# Reading a minibinder's interface with an Atopobium excisionase-family protein

The target is an excisionase family DNA binding domain-containing protein from Atopobium, or possibly one domain of it.

Target sequence: MDEKTPTQKRKLVAPDGPLLITTRQAARYLGIGEEKVRELTEQRYNPLPCVRLPNAKYPYYTKETLYAYIQKLALASTHTK

The site combines helix and loop residues, chiefly from three stretches of the target: Q8 to L20, P49 to A56, and Y60 to T65. Facing it is a 79-residue helical minibinder.

Starting binder: SEEERREAYRLIKAAARRVAEIFGFSKEKERELFRRAYRIFASAYRDTIRQLKNNGLSEEEAKEALYYYLLQFLIDISQ

Folding the sequences together gives this model.
């Protein structure tokens, strides 16, 4: 339950925006569905890199690794053309 | 390492203090929150920072990311 209902009138977010990206945010960044993000993260071969924080139920991502992963996939699909 | 342990201590203490300040918790509650987070995060600090850096964050960004995650964690367990 990720609720900030206390609404102590503050958003507890890093000044330059979130450094840790949720699965939903990663899906939007990659232009794919959340289920696909989970599948890529859990696959044995060439998984989408993630950060598993202590006591976290779900993995997190960074924009840097998402960008690098997209570049890798793009190169694999177009490098011969 | 001992340096990483001290860093973890400082980071977790700052997060617990900040949450207590925001919500007006007693010093007793603040100490409870600190102890709970320290038990979970102190031994995992080194690996967590390494993961974050391996995911493209600078060391300063990694500490910042963990700090904000700790704020969320502490808020969640305080309720």
């Amino acid at each position: 339950m990720d609720e900030k209902t206390p609404t102590q009138k503050r958003k507890l977010v890093a000044p330059d925006g979130p450094l840790l990206i949720t699965t939903r945010q990663a899906a939007r960044y990659l232009g794919i569905g959340e289920e696909k993000v989970r599948e890529l993260t859990e696959q044995r071969y060439n998984p989408l890199p993630c950060v598993r924080l202590p006591n976290a139920k779900y993995p997190y991502y960074t924009k840097e690794t998402l960008y690098a992963y997209i570049q890798k996939l793009a190169l694999a699909s177009t490098h011969t053309k | 390492s001992e340096e990483e342990r001290r860093e973890a201590y400082r980071l977790i203490k700052a997060a617990a203090r900040r949450v207590a300040e925001i919500f007006g918790f007693s010093k007793e509650k603040e100490r409870e929150l600190f102890r709970r987070a320290y038990r979970i995060f102190a031994s995992a600090y080194r690996d967590t920072i390494r993961q974050l850096k391996n995911n493209g964050l600078s060391e300063e960004e990694a500490k910042e990311a963990l700090y904000y995650y700790l704020l969320q964690f502490l808020i969640d367990i305080s309720q």

All structures and outcomes here are computed predictions, not measurements. Each mutant is compared with the reference, meaning the best design so far, and every mutation is in the binder.

## Y69V

Q: Should I prioritize Y69V when choosing which binders to make?

A: No, deprioritize it; predicted binding falls. On binder helix 3, Y69 rests against target L53 and Y60 and hydrogen-bonds to the backbone of target P54. Valine keeps only the L53 contact and is probably too short to span this patch. Some added packing from helix 2 does not compensate.

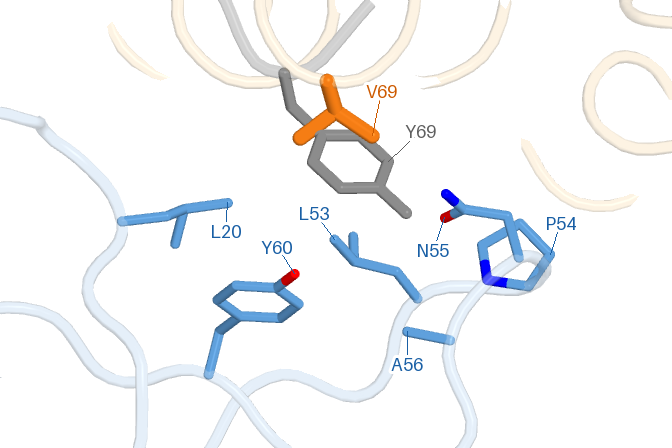
Y69V near target L53, P54 and Y60, with the old side chain gray, the new one orange and target residues blue. The close-ups each come from a single predicted structure, whose polar contacts are dashed; the text counts only contacts that most of the models share.

## N54Q

Q: Is binding impaired by N54Q?

A: No, it is predicted to be roughly preserved, and the reference stays. Neither amide makes a lasting target contact from this helix 2 position, so the extra length seems to matter little.

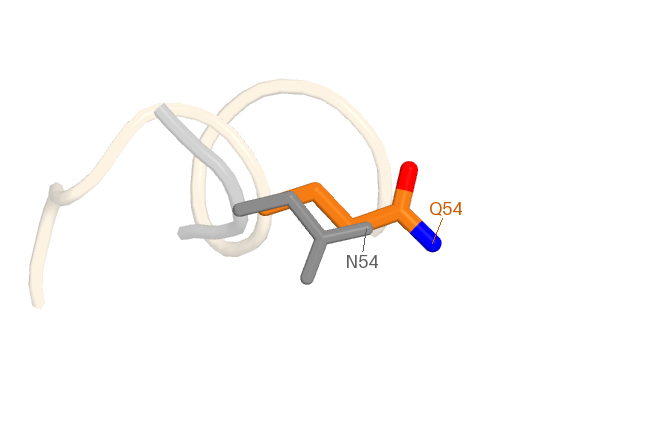
N54Q, with no target residue near enough to draw.

## A65F+Y68Q

Q: How would you characterise the impact of A65F+Y68Q on the bound state?

A: The modelled bound state is destabilised. On the reference's helix 3, A65 sits against target L19 and L20, while Y68 covers target L12, V13 and A14. The mutant cannot be placed reliably on the target. Crowding by phenylalanine or loss of the tyrosine ring could each be responsible.

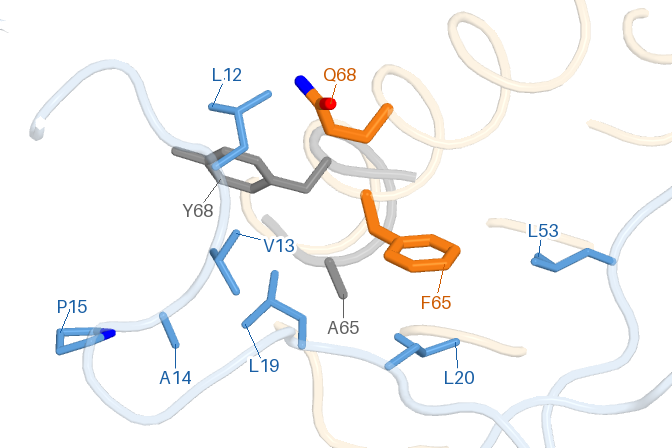
A65F+Y68Q beside target L12, V13, A14, L19 and L20.

## L57I

Q: Does L57I deserve priority among binders to make?

A: No; binding is expected to fall. L57, in a binder loop, touches target T62. Isoleucine keeps that contact and adds target E64, while binder N55 gains a backbone hydrogen bond to target T65. These contacts do not explain the decline.

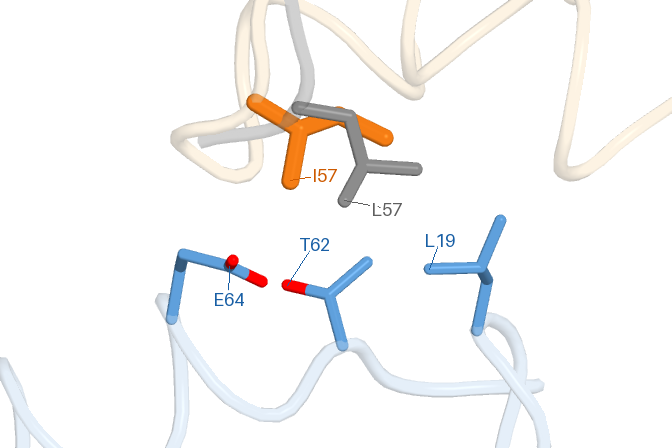
L57I with target L19, T62 and E64.

## T48I+Q72W

Q: Does T48I+Q72W impair binding?

A: Yes, predicted binding is impaired. On helix 2, isoleucine settles against target L53 and P54, which threonine only grazes. On helix 3, tryptophan turns a faint contact with target L12 into packing and a hydrogen bond to its backbone. Binder Y69, however, loses its hydrogen bond to target P54. This mutant alone cannot show which mutation is costly.

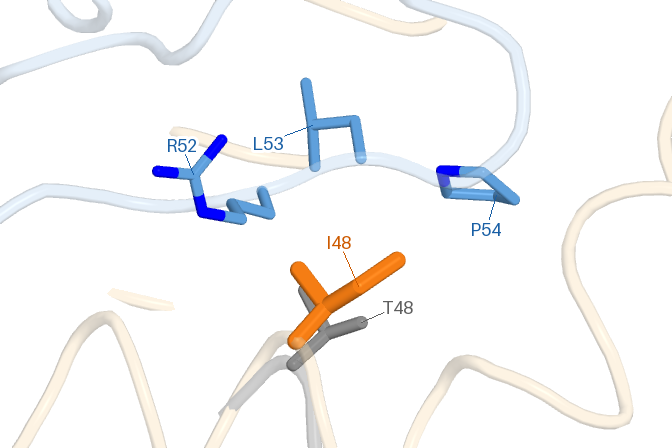
The T48I half of the pair, with target R52, L53 and P54.

## Y69M

Q: What does Y69M do to the bound state?

A: It greatly destabilises the computed bound state. No dependable pose emerges, so methionine's contacts are unknown. A flexible side chain with neither ring nor hydroxyl is plausibly a poor substitute for tyrosine against target L53, P54 and Y60.

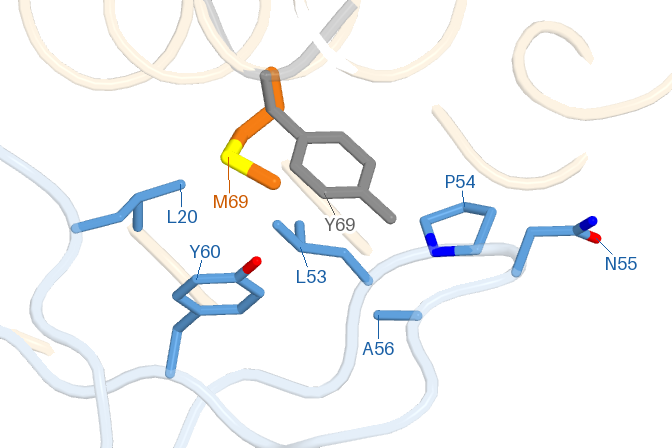
Y69M laid onto the earlier design's pose, near target L53, P54 and Y60.

## L52F

Q: Should L52F move up the list of binders to make?

A: No, move it down; predicted binding falls. Binder L52, on helix 2, leans on target V51, whereas the mutant's placement is uncertain. The broad, rigid ring may not fit a space that accommodates leucine.

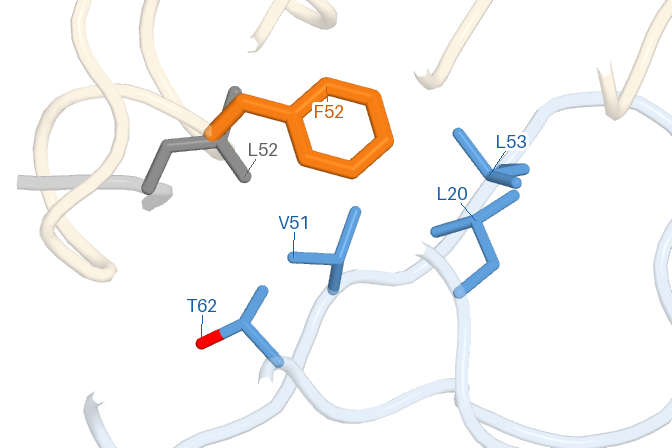
L52F among target L20, V51, L53 and T62.

## I22V

Q: Is binding impaired by I22V?

A: Not at all; predicted binding is enhanced, and this mutant becomes the reference. On helix 1, isoleucine only brushes target Q8 and L12. Valine nestles against target Q8, K11 and L12, and its backbone hydrogen-bonds to Q8. Binder R18 and F23 also reach target L12. Removing one carbon apparently lets this part of helix 1 and the target sit closer together.

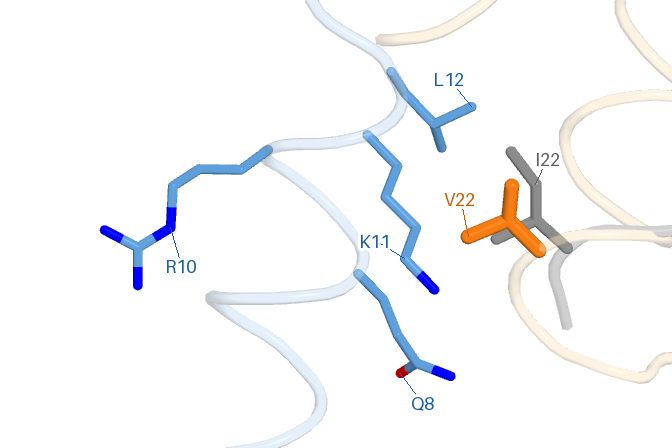
I22V facing target Q8, K11 and L12.

## T48I

Q: How does T48I alone affect the bound state?

A: The modelled bound state is stabilised, so T48I joins I22V in the reference. Threonine's glancing contact with target L53 and P54 becomes full packing, likely because isoleucine better matches these nonpolar side chains. Binder I40 also gains target P54, while Y69 loses its hydrogen bond there and picks up target L20.

This casts suspicion on Q72W in the earlier pair, although that mutant also lacks I22V.

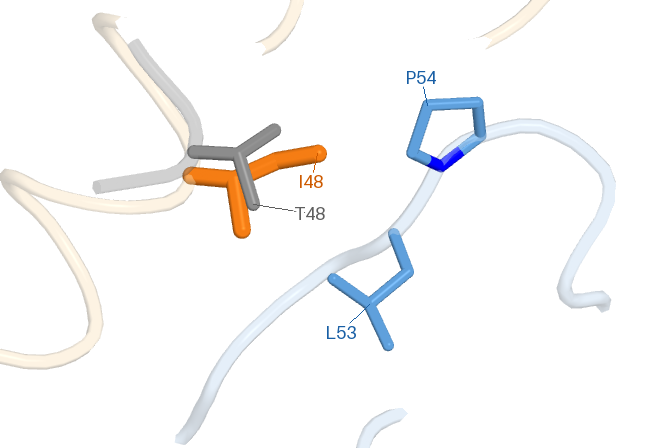
T48I against target L53 and P54.

## Q51M

Q: Should I prioritize Q51M?

A: No, deprioritize it; computed binding drops. On helix 2, Q51 lies against target V51 and R52 and hydrogen-bonds to the R52 backbone. Methionine retains only the V51 contact, and binder N55 loses its hydrogen bond to the backbone of target C50. Exposed loop backbone seems to favor an amide partner over a similarly sized nonpolar one.

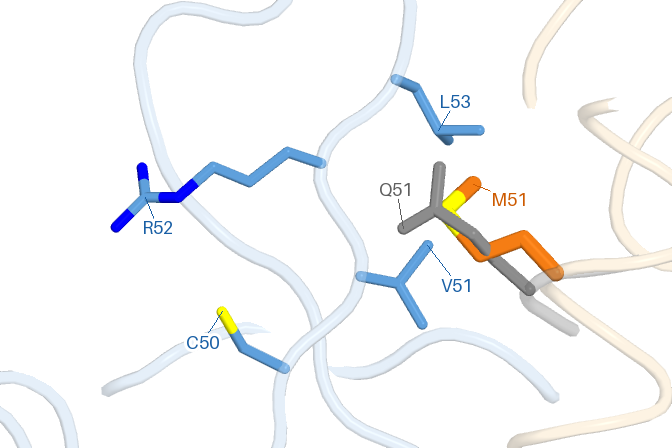
Q51M alongside target C50, V51, R52 and L53.

## A44V+L71Y

Q: Does binding suffer with A44V+L71Y?

A: Yes, it is predicted to be severely impaired. On helix 2, A44 fits against target P54, but the larger valine hardly meets it. On helix 3, both leucine and tyrosine contact target L12. Elsewhere, binder V22 lets go of target Q8, and R18 of target L12. Added bulk may displace helix 1, though neither mutation can be singled out.

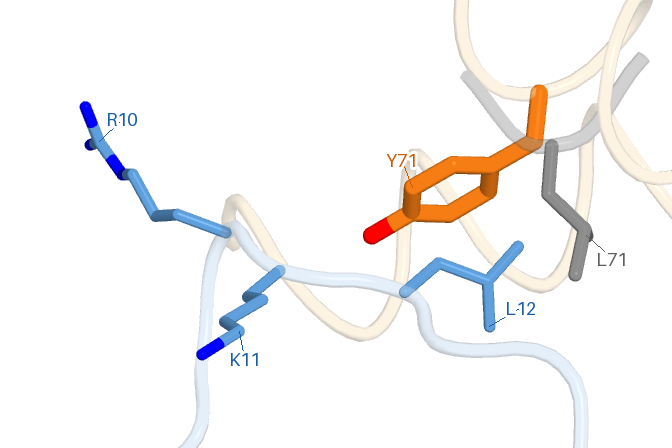
The L71Y half of the pair, with target R10, K11 and L12.

## Q51V+Y69M

Q: How does the bound state respond to Q51V+Y69M?

A: It is strongly destabilised in the prediction, with no trustworthy pose. The pair removes the helix 2 amide that bonds to target R52 and the helix 3 ring that meets target L20, L53 and Y60. The result agrees with earlier losses at both positions, but their shares cannot be separated.

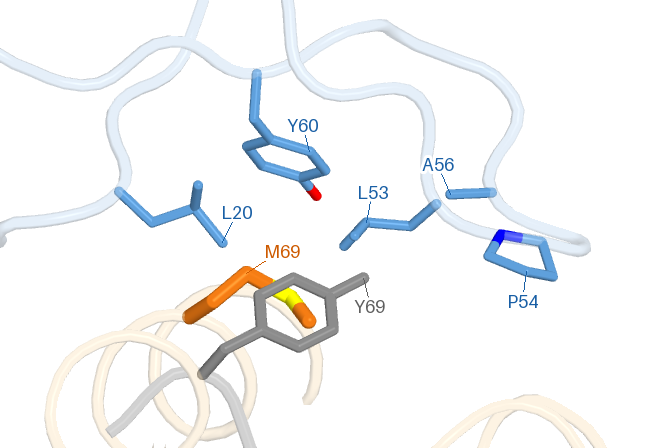
The Y69M half of the pair, with target L20, L53 and Y60.

## F23M

Q: Is there reason to prioritize F23M?

A: No particular reason; predicted binding is essentially unchanged, and the reference keeps F23. On helix 1, phenylalanine contacts target Q8 and L12, while methionine shifts to target K9. Binder V22 also loses its hydrogen bond to target Q8, suggesting that this bond alone is not decisive.

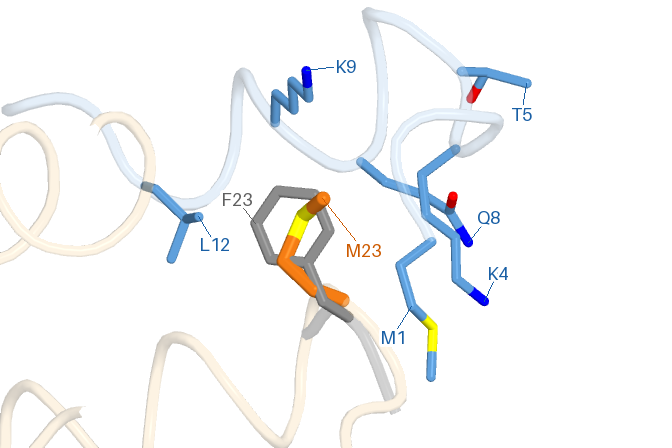
F23M near target Q8, K9 and L12.

## V22I

Q: Is binding impaired by V22I?

A: Yes, modelled binding is badly impaired. Restoring isoleucine replaces valine's contacts with target Q8, K11 and L12 with a marginal touch on L12. Its helix 1 neighbours R18 and F23 lose their packing too. The reversal supports the idea that one extra carbon holds these surfaces apart.

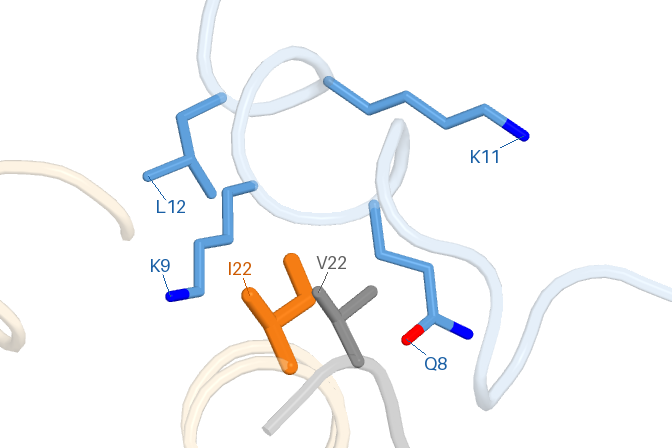
V22I opposite target Q8, K9, K11 and L12.

## R18Y

Q: How would you characterise the impact of R18Y on the bound state?

A: The predicted bound state is destabilised. On helix 1, arginine touches target L12, and tyrosine reaches both K11 and L12. Meanwhile binder F23 loses target Q8, and I75 loses target K9. The ring may gain its contact at the expense of the surrounding fit.

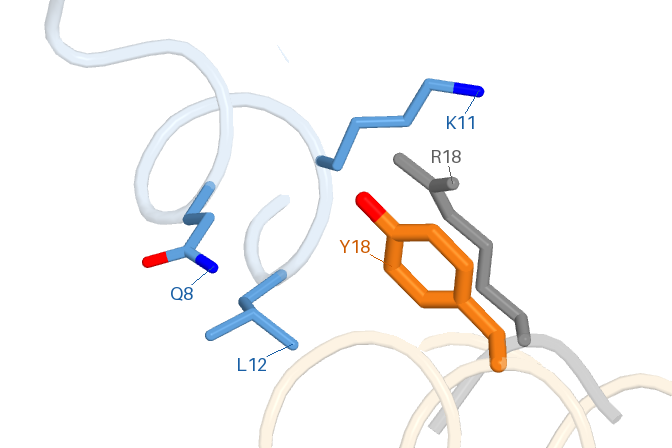
R18Y with target Q8, K11 and L12.

## E61K+I75A

Q: Should I prioritize E61K+I75A when choosing which binders to make?

A: Yes, prioritize it; predicted binding rises, and both helix 3 mutations enter the reference. Binder E61 places a negative charge near target E64. Lysine removes that pairing and only skims target L19.

I75 contacts target K9 and L12, whereas alanine scarcely reaches L12. Binder D76 now forms a salt bridge with target K9, and Y68 gains target P15. Relief of repulsion and room for the salt bridge are both plausible causes, but neither mutation is tested alone.

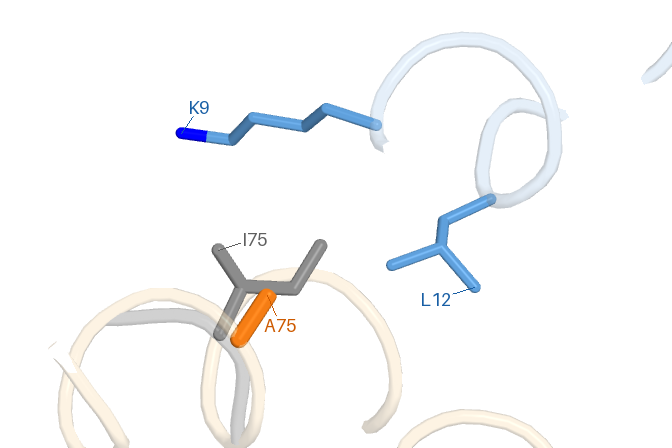
The I75A half of the pair, with target K9 and L12.

## Y69I

Q: Does Y69I impair binding?

A: Yes, sharply, according to the prediction. In this reference, Y69 reaches from helix 3 to target L20, L53, N55 and Y60, hydrogen-bonding to that N55. Isoleucine holds only the two leucines. As with valine and methionine, hydrophobicity without tyrosine's shape and polar tip appears insufficient.

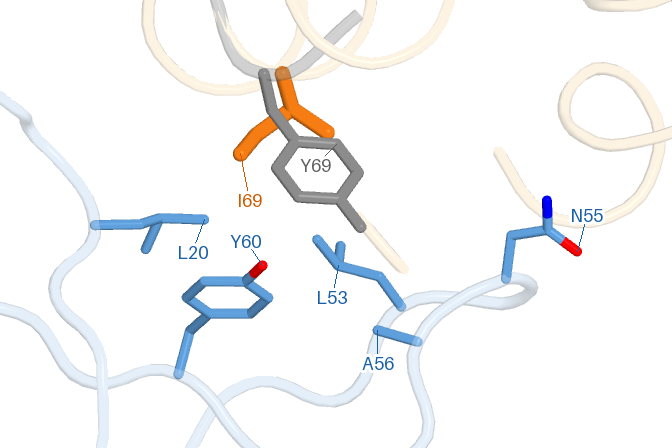
Y69I among target L20, L53, N55 and Y60.

## A75V

Q: What is the effect of A75V on the bound state?

A: The computed bound state is about as stable as before, so alanine stays. Where alanine just grazes target L12 from helix 3, valine presses on target K9, and binder D76 loses its salt bridge to that lysine. The gain and loss may roughly cancel.

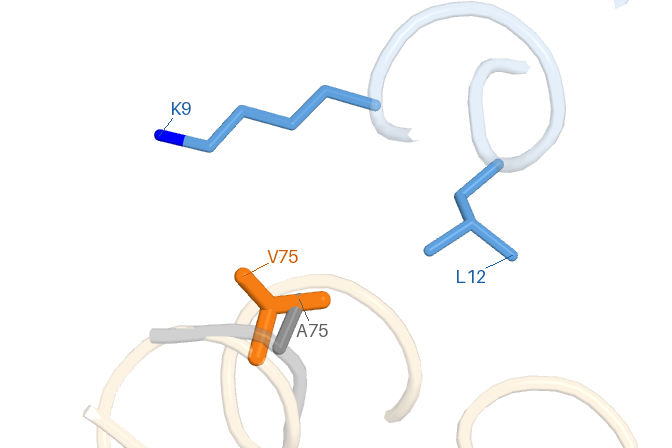
A75V beside target K9 and L12.

## I22V+T48I+E61K+I75A

The best design overall carries these four mutations. Its interface is confidently modelled, and its predicted binding is far better than the starting binder's.

Final binder: SEEERREAYRLIKAAARRVAEVFGFSKEKERELFRRAYRIFASAYRDIIRQLKNNGLSEEKAKEALYYYLLQFLADISQ

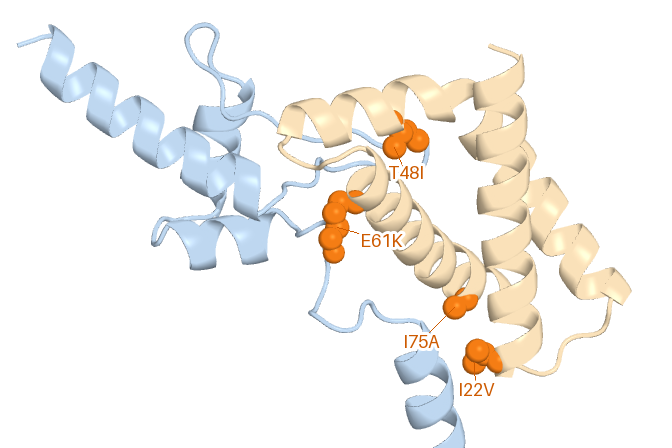
The whole final complex, with the target pale blue, the binder pale orange and side chains that differ from the start as orange spheres.

## What this target wants from a binder

Around target Q8 to L12, the predictions favor a close approach, with valine rather than isoleucine at binder position 22. Binder Y68 and L71 also cover target L12. Position 75 accepts alanine or valine, with alanine accompanying a salt bridge from D76 to target K9.

Along the target loop from C50 to N55, they favor nonpolar packing combined with well-placed polar groups. Binder I40, F41, A44 and I48 gather around target P54, while the amides of binder Q51 and N55 bond to the loop's backbone. At binder position 69, tyrosine outperforms valine, methionine and isoleucine. Leucine is preferred to phenylalanine at 52 and to isoleucine at 57. Avoiding a negative charge near target E64 may help, though the evidence comes from a double mutant.

The predictions disfavor removing the Y69 ring or the Q51 amide. They also give little support to new aromatics: mutants introducing them at binder positions 18, 52, 65, 71 and 72 all fare worse, the last three alongside a second mutation.